The target is a DUF1857-domain-containing protein from Mycena.

Target sequence: MSSAFAATRPVNPPDAQPVLTEKHLWQGLEYRARNPALFLPNVPASKLITDGGNKIVQELTVENEERTETEVLTETIQAHPSTIMYHDVSNGLRIVTVMSRGAAGELLLTFSFANRELPASKPKPTPEEENARLGKVLEKTIAMFREMVSEGKL

Starting minibinder: MSLKERIEEHAEEEIDKYMKSDKKKKGKSKKARKKHKKRMLKLFKELIEDFDKSGGDDFVIFLL

Predicted structure:
Amino acid sequence: MSSAFAATRPVNPPDAQPVLTEKHLWQGLEYRARNPALFLPNVPASKLITDGGNKIVQELTVENEERTETEVLTETIQAHPSTIMYHDVSNGLRIVTVMSRGAAGELLLTFSFANRELPASKPKPTPEEENARLGKVLEKTIAMFREMVSEGKL
Amino acid sequence: MSLKERIEEHAEEEIDKYMKSDKKKKGKSKKARKKHKKRMLKLFKELIEDFDKSGGDDFVIFLL
């Protein structure tokens, strides 16, 4: 069973400090792309294979509850600076990250996935459940970028 | 060892590696660096808690 979903969150919710710029956000996404283990709980390790700047190939070590052993996947990333990043994973998972703006000009971040494999034994999440879960991933990722900016790391 | 426990051990290691990456924080005080480490680790552990509470495999995307 495969699934697809997308969720969007504001980059700078009310009272956010420091305020993240487009440059901060894109630099964060580039850092995360090359350092997935810092951001993704079930990816304890990664290894860059090639880094052509806007095209990256890397290996990911992945853990999950269904398997007691780790799995190694290959990820190809194609980036269009300050706009969109594509992740193509060897298990068929496709991830798209988009920077955009809402009608009031506020900076927004969207994560999307397609071809995510779900265990047949588990109920399919509702759209509300998927939005809440992916939204927390977005919010924590953005918060980590904000913390990195506040400390001069980005 | 449970998946959560393994992930928590890796989180400590990954945060430590991140803290040793030093190009942009020359001259920061030890107190500031310790506080930054604590905040980064807290954020990562909160995501681990959300993962655990949602049943692990129901967590949307671990590769995002």
């Amino acid at each position: 069973m495969s699934s697809a979903f997308a969720a969007t969150r504001p980059v700078n919710p009310p009272d956010a400090q420091p305020v993240l710029t487009e440059k901060h956000l894109w630099q964060g996404l580039e850092y995360r792309a090359r350092n997935p283990a810092l951001f993704l709980p079930n990816v304890p390790a990664s290894k860059l294979i090639t880094d052509g700047g806007n095209k990256i190939v890397q290996e990911l070590t992945v853990e999950n509850e269904e398997r007691t052993e780790t799995e190694v996947l290959t990820e190809t990333i194609q980036a269009h600076p300050s706009t969109i990043m594509y992740h193509d994973v060897s298990n068929g998972l496709r991830i798209v990250t988009v920077m955009s703006r809402g009608a009031a000009g506020e900076l927004l971040l969207t994560f999307s996935f397609a071809n995510r494999e779900l265990p047949a034994s588990k109920p399919k999440p509702t759209p509300e459940e998927e939005n809440a879960r992916l939204g927390k991933v977005l919010e924590k990722t953005i918060a980590m970028f904000r913390e990195m900016v506040s400390e001069g790391k980005l | 060892m449970s998946l959560k426990e393994r992930i928590e051990e890796h989180a400590e290691e990954e945060i430590d590696k991140y803290m040793k990456s030093d190009k942009k924080k020359k001259g920061k005080s030890k107190k500031a660096r310790k506080k930054h480490k604590k905040r980064m680790l807290k954020l990562f552990k909160e995501l681990i808690e959300d993962f655990d509470k949602s049943g692990g495999d129901d967590f949307v995307i671990f590769l995002l």

All structures and outcomes described here are computed predictions, unverified by measurement.

## Variant 1

Three binder residues changed: loop Lys25 to Glu, helix 2's Leu43 to Tyr and helix 3's Leu63 to Val. On the target, they had touched Lys153, Ala143/Met144 and Leu40/Val89/Leu93, respectively. The predicted grip loosened sharply, so the starting design remained the baseline. No reliable pose emerged; disturbing the leucines' hydrophobic packing was one possible cause.

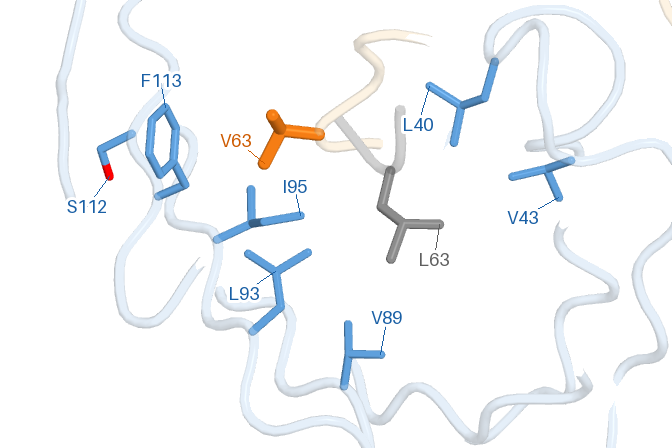
Leu63 (gray) to Val (orange), overlaid on the earlier pose, with target Leu40, Val89 and Leu93 (blue). Only one of the repeated predictions is pictured each time, with dashes for its possible hydrogen bonds; the text counts only contacts that most of the models share.

## Variant 2

Helix 1 took Ile7 to Leu and His10 to Ala, and helix 2 took Phe44 to Arg. Ile7 had touched target Pro41, His10 target Pro44 and Glu63, and Phe44 target Leu38 through Pro41. The computed verdict was beneficial, making this the baseline. Leu7 reached target Pro44 and Glu63, while Ala10 kept Pro44. Arg44 hydrogen-bonded to the target backbone from Ala37 through Leu40. Phenylalanine cannot donate such bonds, so they plausibly helped, although no replacement was tested alone.

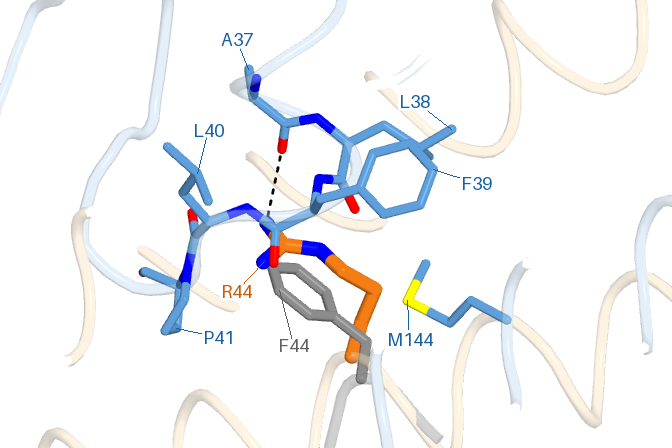
Phe44 to Arg, with target Ala37 through Pro41 and Met144.

## Variant 3

Ile48 to Val, Phe59 to Thr and Ile61 to Phe altered helices 2 and 3 where they met target Pro41, Asn42/Val62/Asn64 and Phe113/Arg133/Leu134. Predicted binding hardly changed, and the baseline stayed. Val48 kept target Pro41, Thr59 kept only Asn64, and Phe61 added Arg116, suggesting some tolerance of side-chain size.

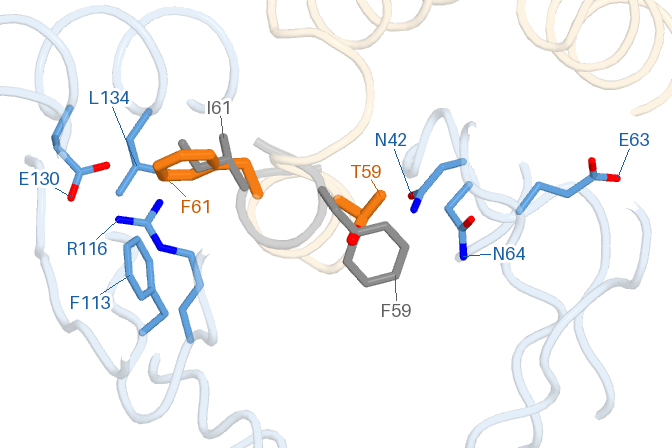
Ile61 to Phe and Phe59 to Thr, with target Asn64, Phe113 and Arg116.

## Variant 4

The replacements were Asp22 to Val in helix 1, and Lys25 to Leu and Asp57 to Asn in loops. Only Asp57 had a steady partner, target Lys122. The modelled grip tightened, and all three were carried forward. Val22 and Leu25 packed against target Glu151 and Lys153, Asn57 kept Lys122, and binder Ser21 hydrogen-bonded to Lys153. Nonpolar packing along the carbon stems of charged side chains may have contributed.

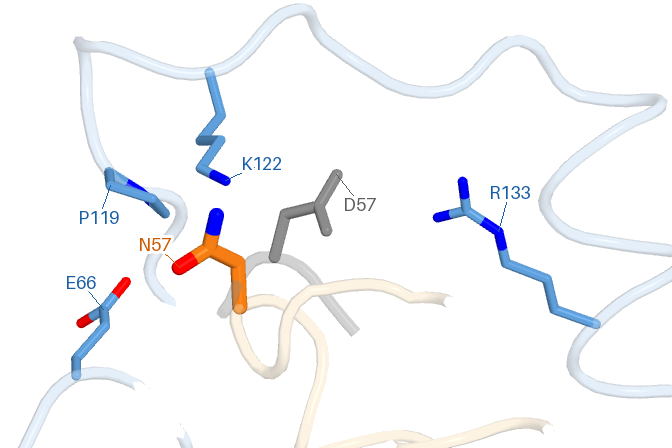
Asp57 to Asn, with target Glu66, Pro119 and Lys122.

## Variant 5

Arg6 to Gln, Phe51 to His and Gly56 to His came together. Helix 1's Arg6 had a salt bridge to target Glu63, Phe51 touched target Asn42 and Asn64, and loop Gly56 made little contact. The computed verdict was detrimental. His51 hydrogen-bonded to target Glu63 and Arg67, and His56 reached Lys122, but Gln6 had no steady partner. The lost bridge perhaps outweighed those gains.

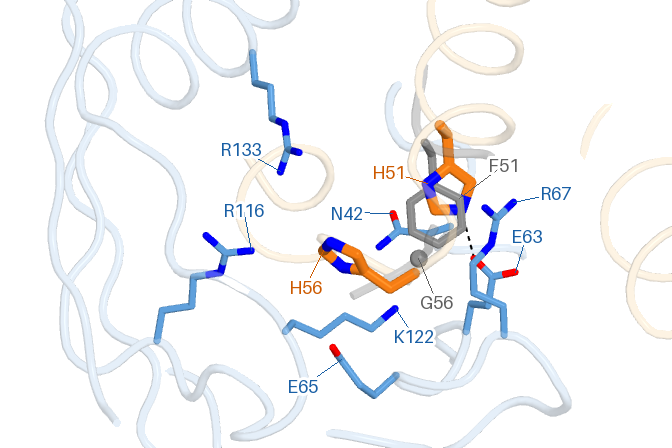
Gly56 to His and Phe51 to His, with target Glu63, Arg67 and Lys122.

## Variant 6

Glu14 to Leu, Val22 to Pro and Arg39 to Asn altered helical residues facing target Ala37, Glu151 and Glu147. Predicted binding fell steeply. Leu14 kept its partner, Pro22 disengaged, and Asn39 made a hydrogen bond in place of a salt bridge. Lost charge pairing and proline's strain on helix 1 were plausible causes.

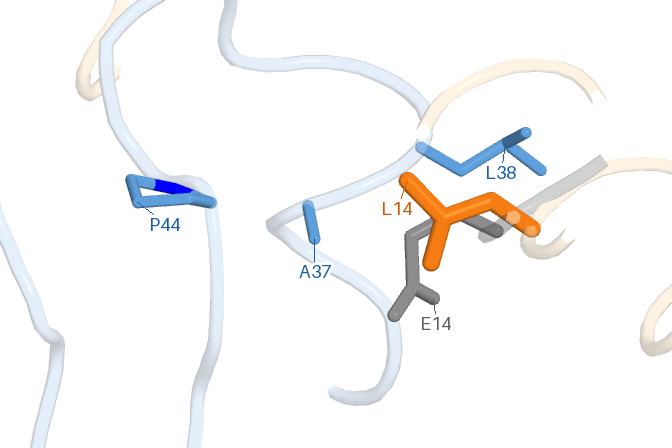
Glu14 to Leu, with target Ala37, Leu38 and Pro44.

## Variant 7

The binder took Ala10 to Ile, Leu43 to Glu and Leu64 to Arg. Ala10 had touched target Pro44, Leu43 target Lys140/Ala143/Met144, and terminal Leu64 target Ile95/Phe111/Leu134. The modelled grip weakened greatly, leaving no dependable pose. Placing charges against two largely hydrophobic patches was probably costly.

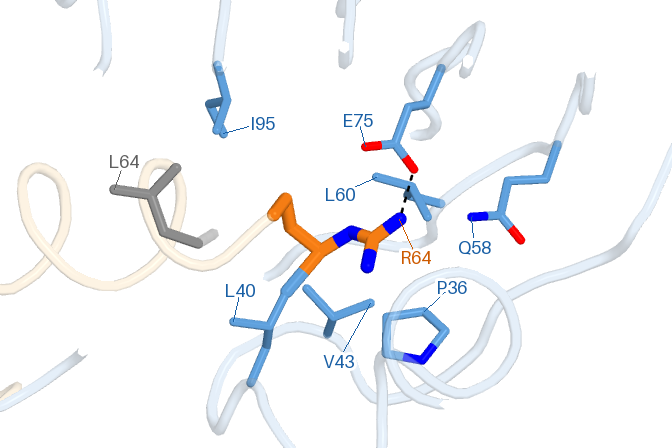
Leu64 to Arg, with target Leu40, Val43 and Ile95.

## Variant 8

Phe59 to Thr, Val60 to Gly and Leu64 to Ala changed the binder's C-terminal segment, whose target partners included Val62, Leu93, Ile95 and Phe113. The computed effect was negligible, and the baseline stayed. All three smaller residues only grazed the target. A new backbone hydrogen bond between binder Gly56 and target Glu65 may have compensated.

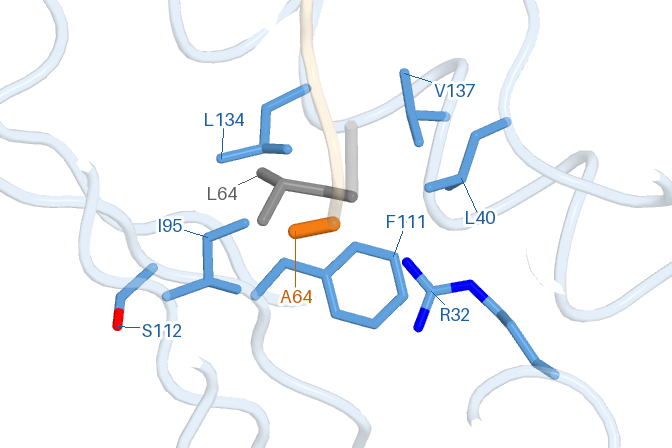
Leu64 to Ala, with target Ile95, Phe111 and Val137.

## Variant 9

Helix 1 received Leu3 to His, Arg6 to Tyr and Val22 to Ala, where it had met target Glu63 through Glu65, Glu63 and Glu151, respectively. Predicted binding dropped sharply. His3 hydrogen-bonded to target Glu63, Tyr6 lay against Pro44 and Glu63, and Ala22 merely brushed Lys153. The missing salt bridge was again a suspect.

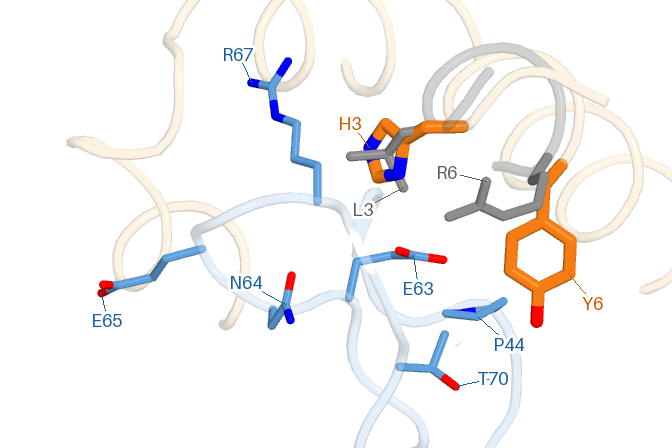
Leu3 to His and Arg6 to Tyr, with target Pro44, Glu63 and Arg67.

## Variant 10

Ser21 to Asp, His36 to Tyr and Arg44 to Met changed the partners of target Lys153, Glu147/Glu151 and the Ala37–Leu40 backbone. The predicted grip loosened. Asp21 lost its hydrogen bond, while Tyr36 gained one to target Glu147. Met44 still touched target Leu38 and Phe39 but could not bond to their backbone, suggesting that packing alone was a poor substitute.

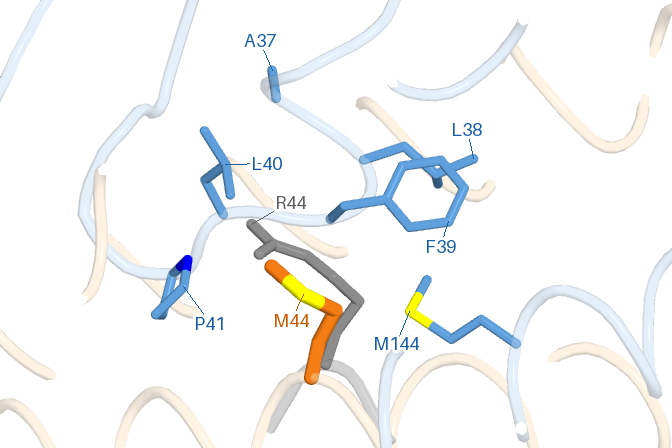
Arg44 to Met, with target Ala37 through Pro41.

## Variant 11

Lys28 to Ser, Arg39 to Met and Leu43 to Met altered a loop and helix 2, opposite target Ser150/Glu151, Glu147 and Lys140/Ala143/Met144. The computed verdict was unfavorable. Ser28 nearly disengaged, and Met43 traded target Lys140 for Glu147. Met39 kept its packing but lost the salt bridge, which likely contributed.

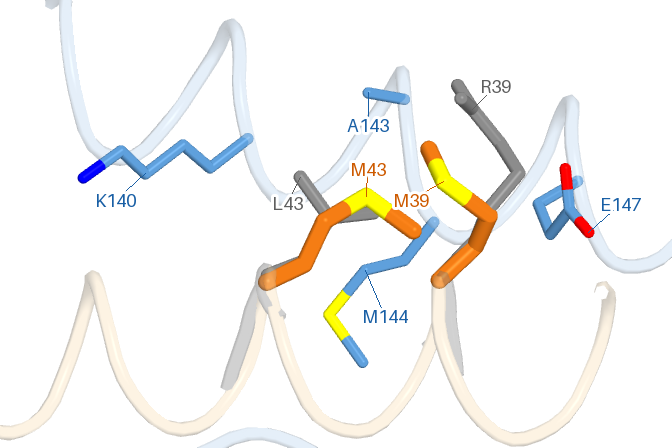
Leu43 to Met and Arg39 to Met, with target Lys140, Met144 and Glu147.

## Variant 12

Lys28 to Pro accompanied Val60 to Gly and Ile61 to Ala. Lys28 had hydrogen-bonded to target Ser150, and the others had packed around target Phe113. Predicted binding was essentially unaltered, and the baseline stayed. Pro28 touched target Glu151, Gly60 made little contact, and Ala61 moved to target Val62 and Leu73. Helix 3 apparently could settle in more than one way.

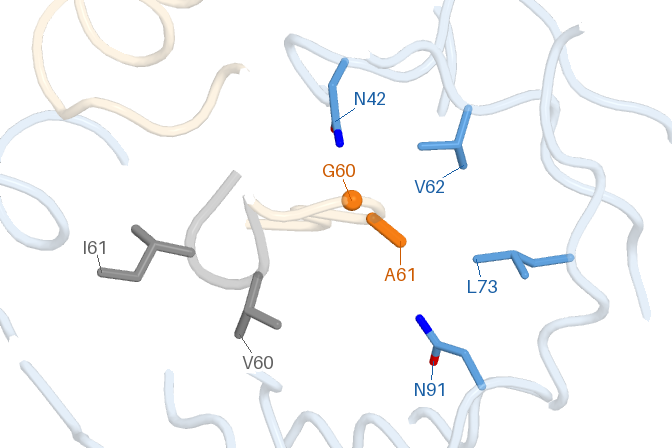
Ile61 to Ala and Val60 to Gly, with the old binder overlaid on the new pose beside target Asn42, Val62 and Leu73.

## Variant 13

The binder took Leu7 to Ser, Glu14 to Trp and Phe59 to Asn, at contacts with target Asn42/Pro44/Glu63, Ala37 and Asn42/Val62. Its modelled grip slackened greatly. Trp14 added target Pro44 and Ala45, but Ser7 and Asn59 largely disengaged. Since Phe59 had been replaced without cost before, the helix 1 changes seemed likelier causes.

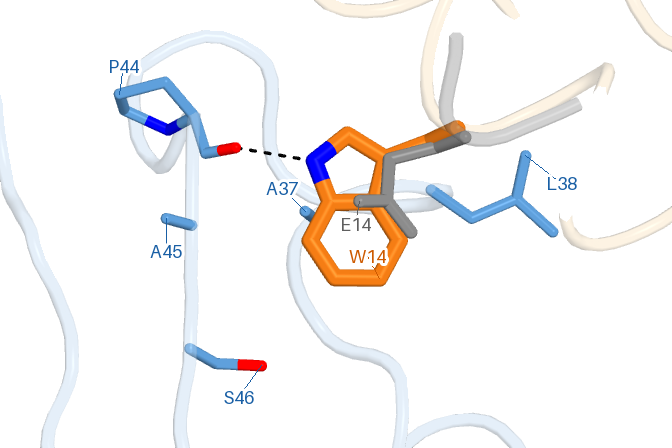
Glu14 to Trp, with target Ala37, Pro44 and Ala45.

## Variant 14

Glu14 to Thr, Leu47 to Ile and Leu64 to Val changed residues touching target Ala37, Pro41/Val137/Lys140 and Ile95/Phe111/Leu134. The computed verdict was detrimental. Thr14 added target Leu38, Ile47 exchanged Val137 for Met144, and Val64 added Phe113. These contacts did not explain the decline, though beta-branched threonine and isoleucine may have suited the helices less.

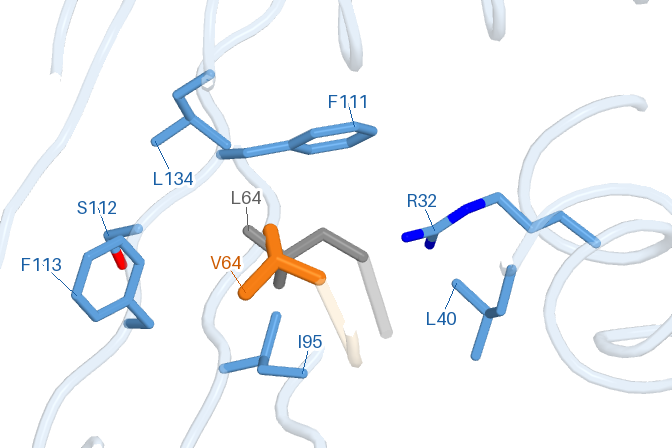
Leu64 to Val, with target Ile95, Phe111 and Phe113.

## Variant 15

Helix 2 received His36 to Arg, Phe51 to Tyr and Asp52 to Pro, beside target Glu147/Glu151, Asn42/Asn64 and the like-charged Glu65. Predicted binding was much reduced. Yet Arg36 formed salt bridges to target Glu147 and Glu151, and Tyr51 hydrogen-bonded to Glu63. Pro52, scarcely in contact, may have distorted the helix; binder Ser21 and Leu25 also lost target Lys153.

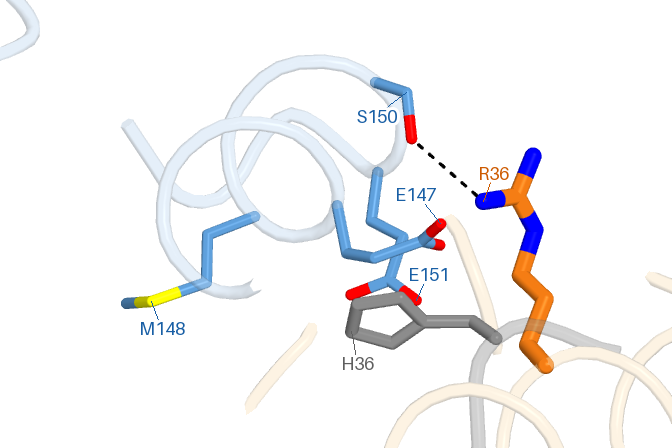
His36 to Arg, with target Glu147, Ser150 and Glu151.

## Variant 16

Leu43 to Ala, Phe59 to Val and Phe62 to Trp altered helices 2 and 3 at target Lys140/Ala143/Met144, Asn42/Val62 and Pro41/Val137. The predicted grip loosened severely. Ala43 only grazed target Lys140, Val59 met Asn64, and Trp62 traded Val137 for Asn42. Alanine was probably too short to cover leucine's patch, though tryptophan's bulk may also have mattered.

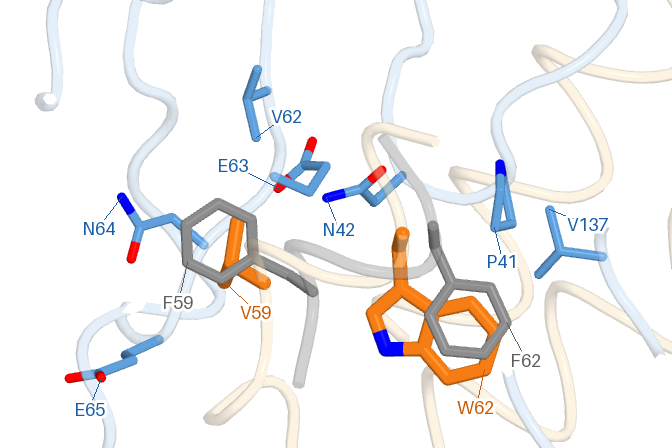
Phe62 to Trp and Phe59 to Val, with target Pro41, Asn42 and Asn64.

## Variant 17

Arg6 to Asn, Leu7 to Ile and Ile61 to Leu changed the partners of target Glu63, Asn42/Pro44/Glu63 and Phe113/Arg133/Leu134. The computed verdict was strongly detrimental. Asn6 lost steady contact, Ile7 only brushed target Pro41, and Leu61 kept just Phe113. Helix 1 seemingly depended on charge pairing, leucine's shape, or both.

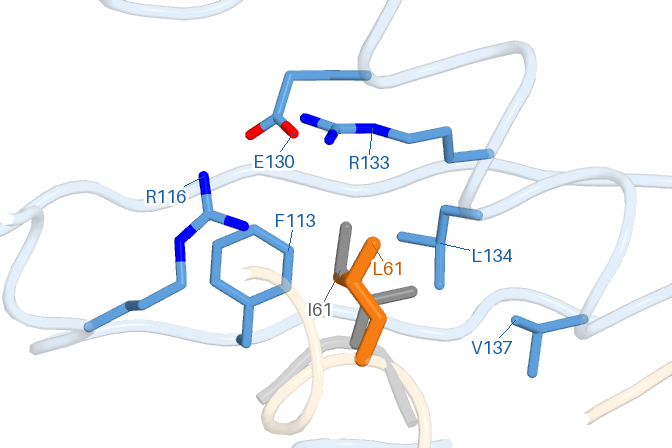
Ile61 to Leu, with target Phe113, Arg133 and Leu134.

## What the predictions favored

Variant 4 was the best design, carrying Ile7 to Leu, His10 to Ala, Asp22 to Val, Lys25 to Leu, Phe44 to Arg and Asp57 to Asn.

Final sequence: MSLKERLEEAAEEEIDKYMKSVKKLKGKSKKARKKHKKRMLKLRKELIEDFDKSGGNDFVIFLL

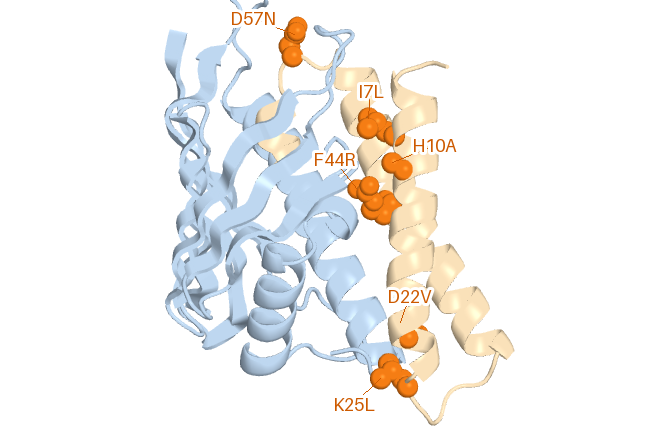
The final complex, with the target pale blue, the binder pale orange and side chains that differ from the start as orange spheres.

Because replacements came in groups, individual preferences remain inferences. The predictions favored an interface carried by helices 1 and 2, with three binder arginines: Arg6 and Arg39 pairing with target Glu63 and Glu147, and Arg44 bonding to the target's Ala37–Leu40 backbone. They also favored binder Leu7 against target Pro44, Leu43 against target Ala143 and Met144, and possibly nonpolar residues at binder positions 22 and 25.

Binder positions 59 to 61 and 64 tolerated smaller side chains. The changes to avoid were prolines in helices 1 and 2, charges facing hydrophobic patches, any tested substitute for Leu43, and giving up one of those arginines, even for extra contacts elsewhere.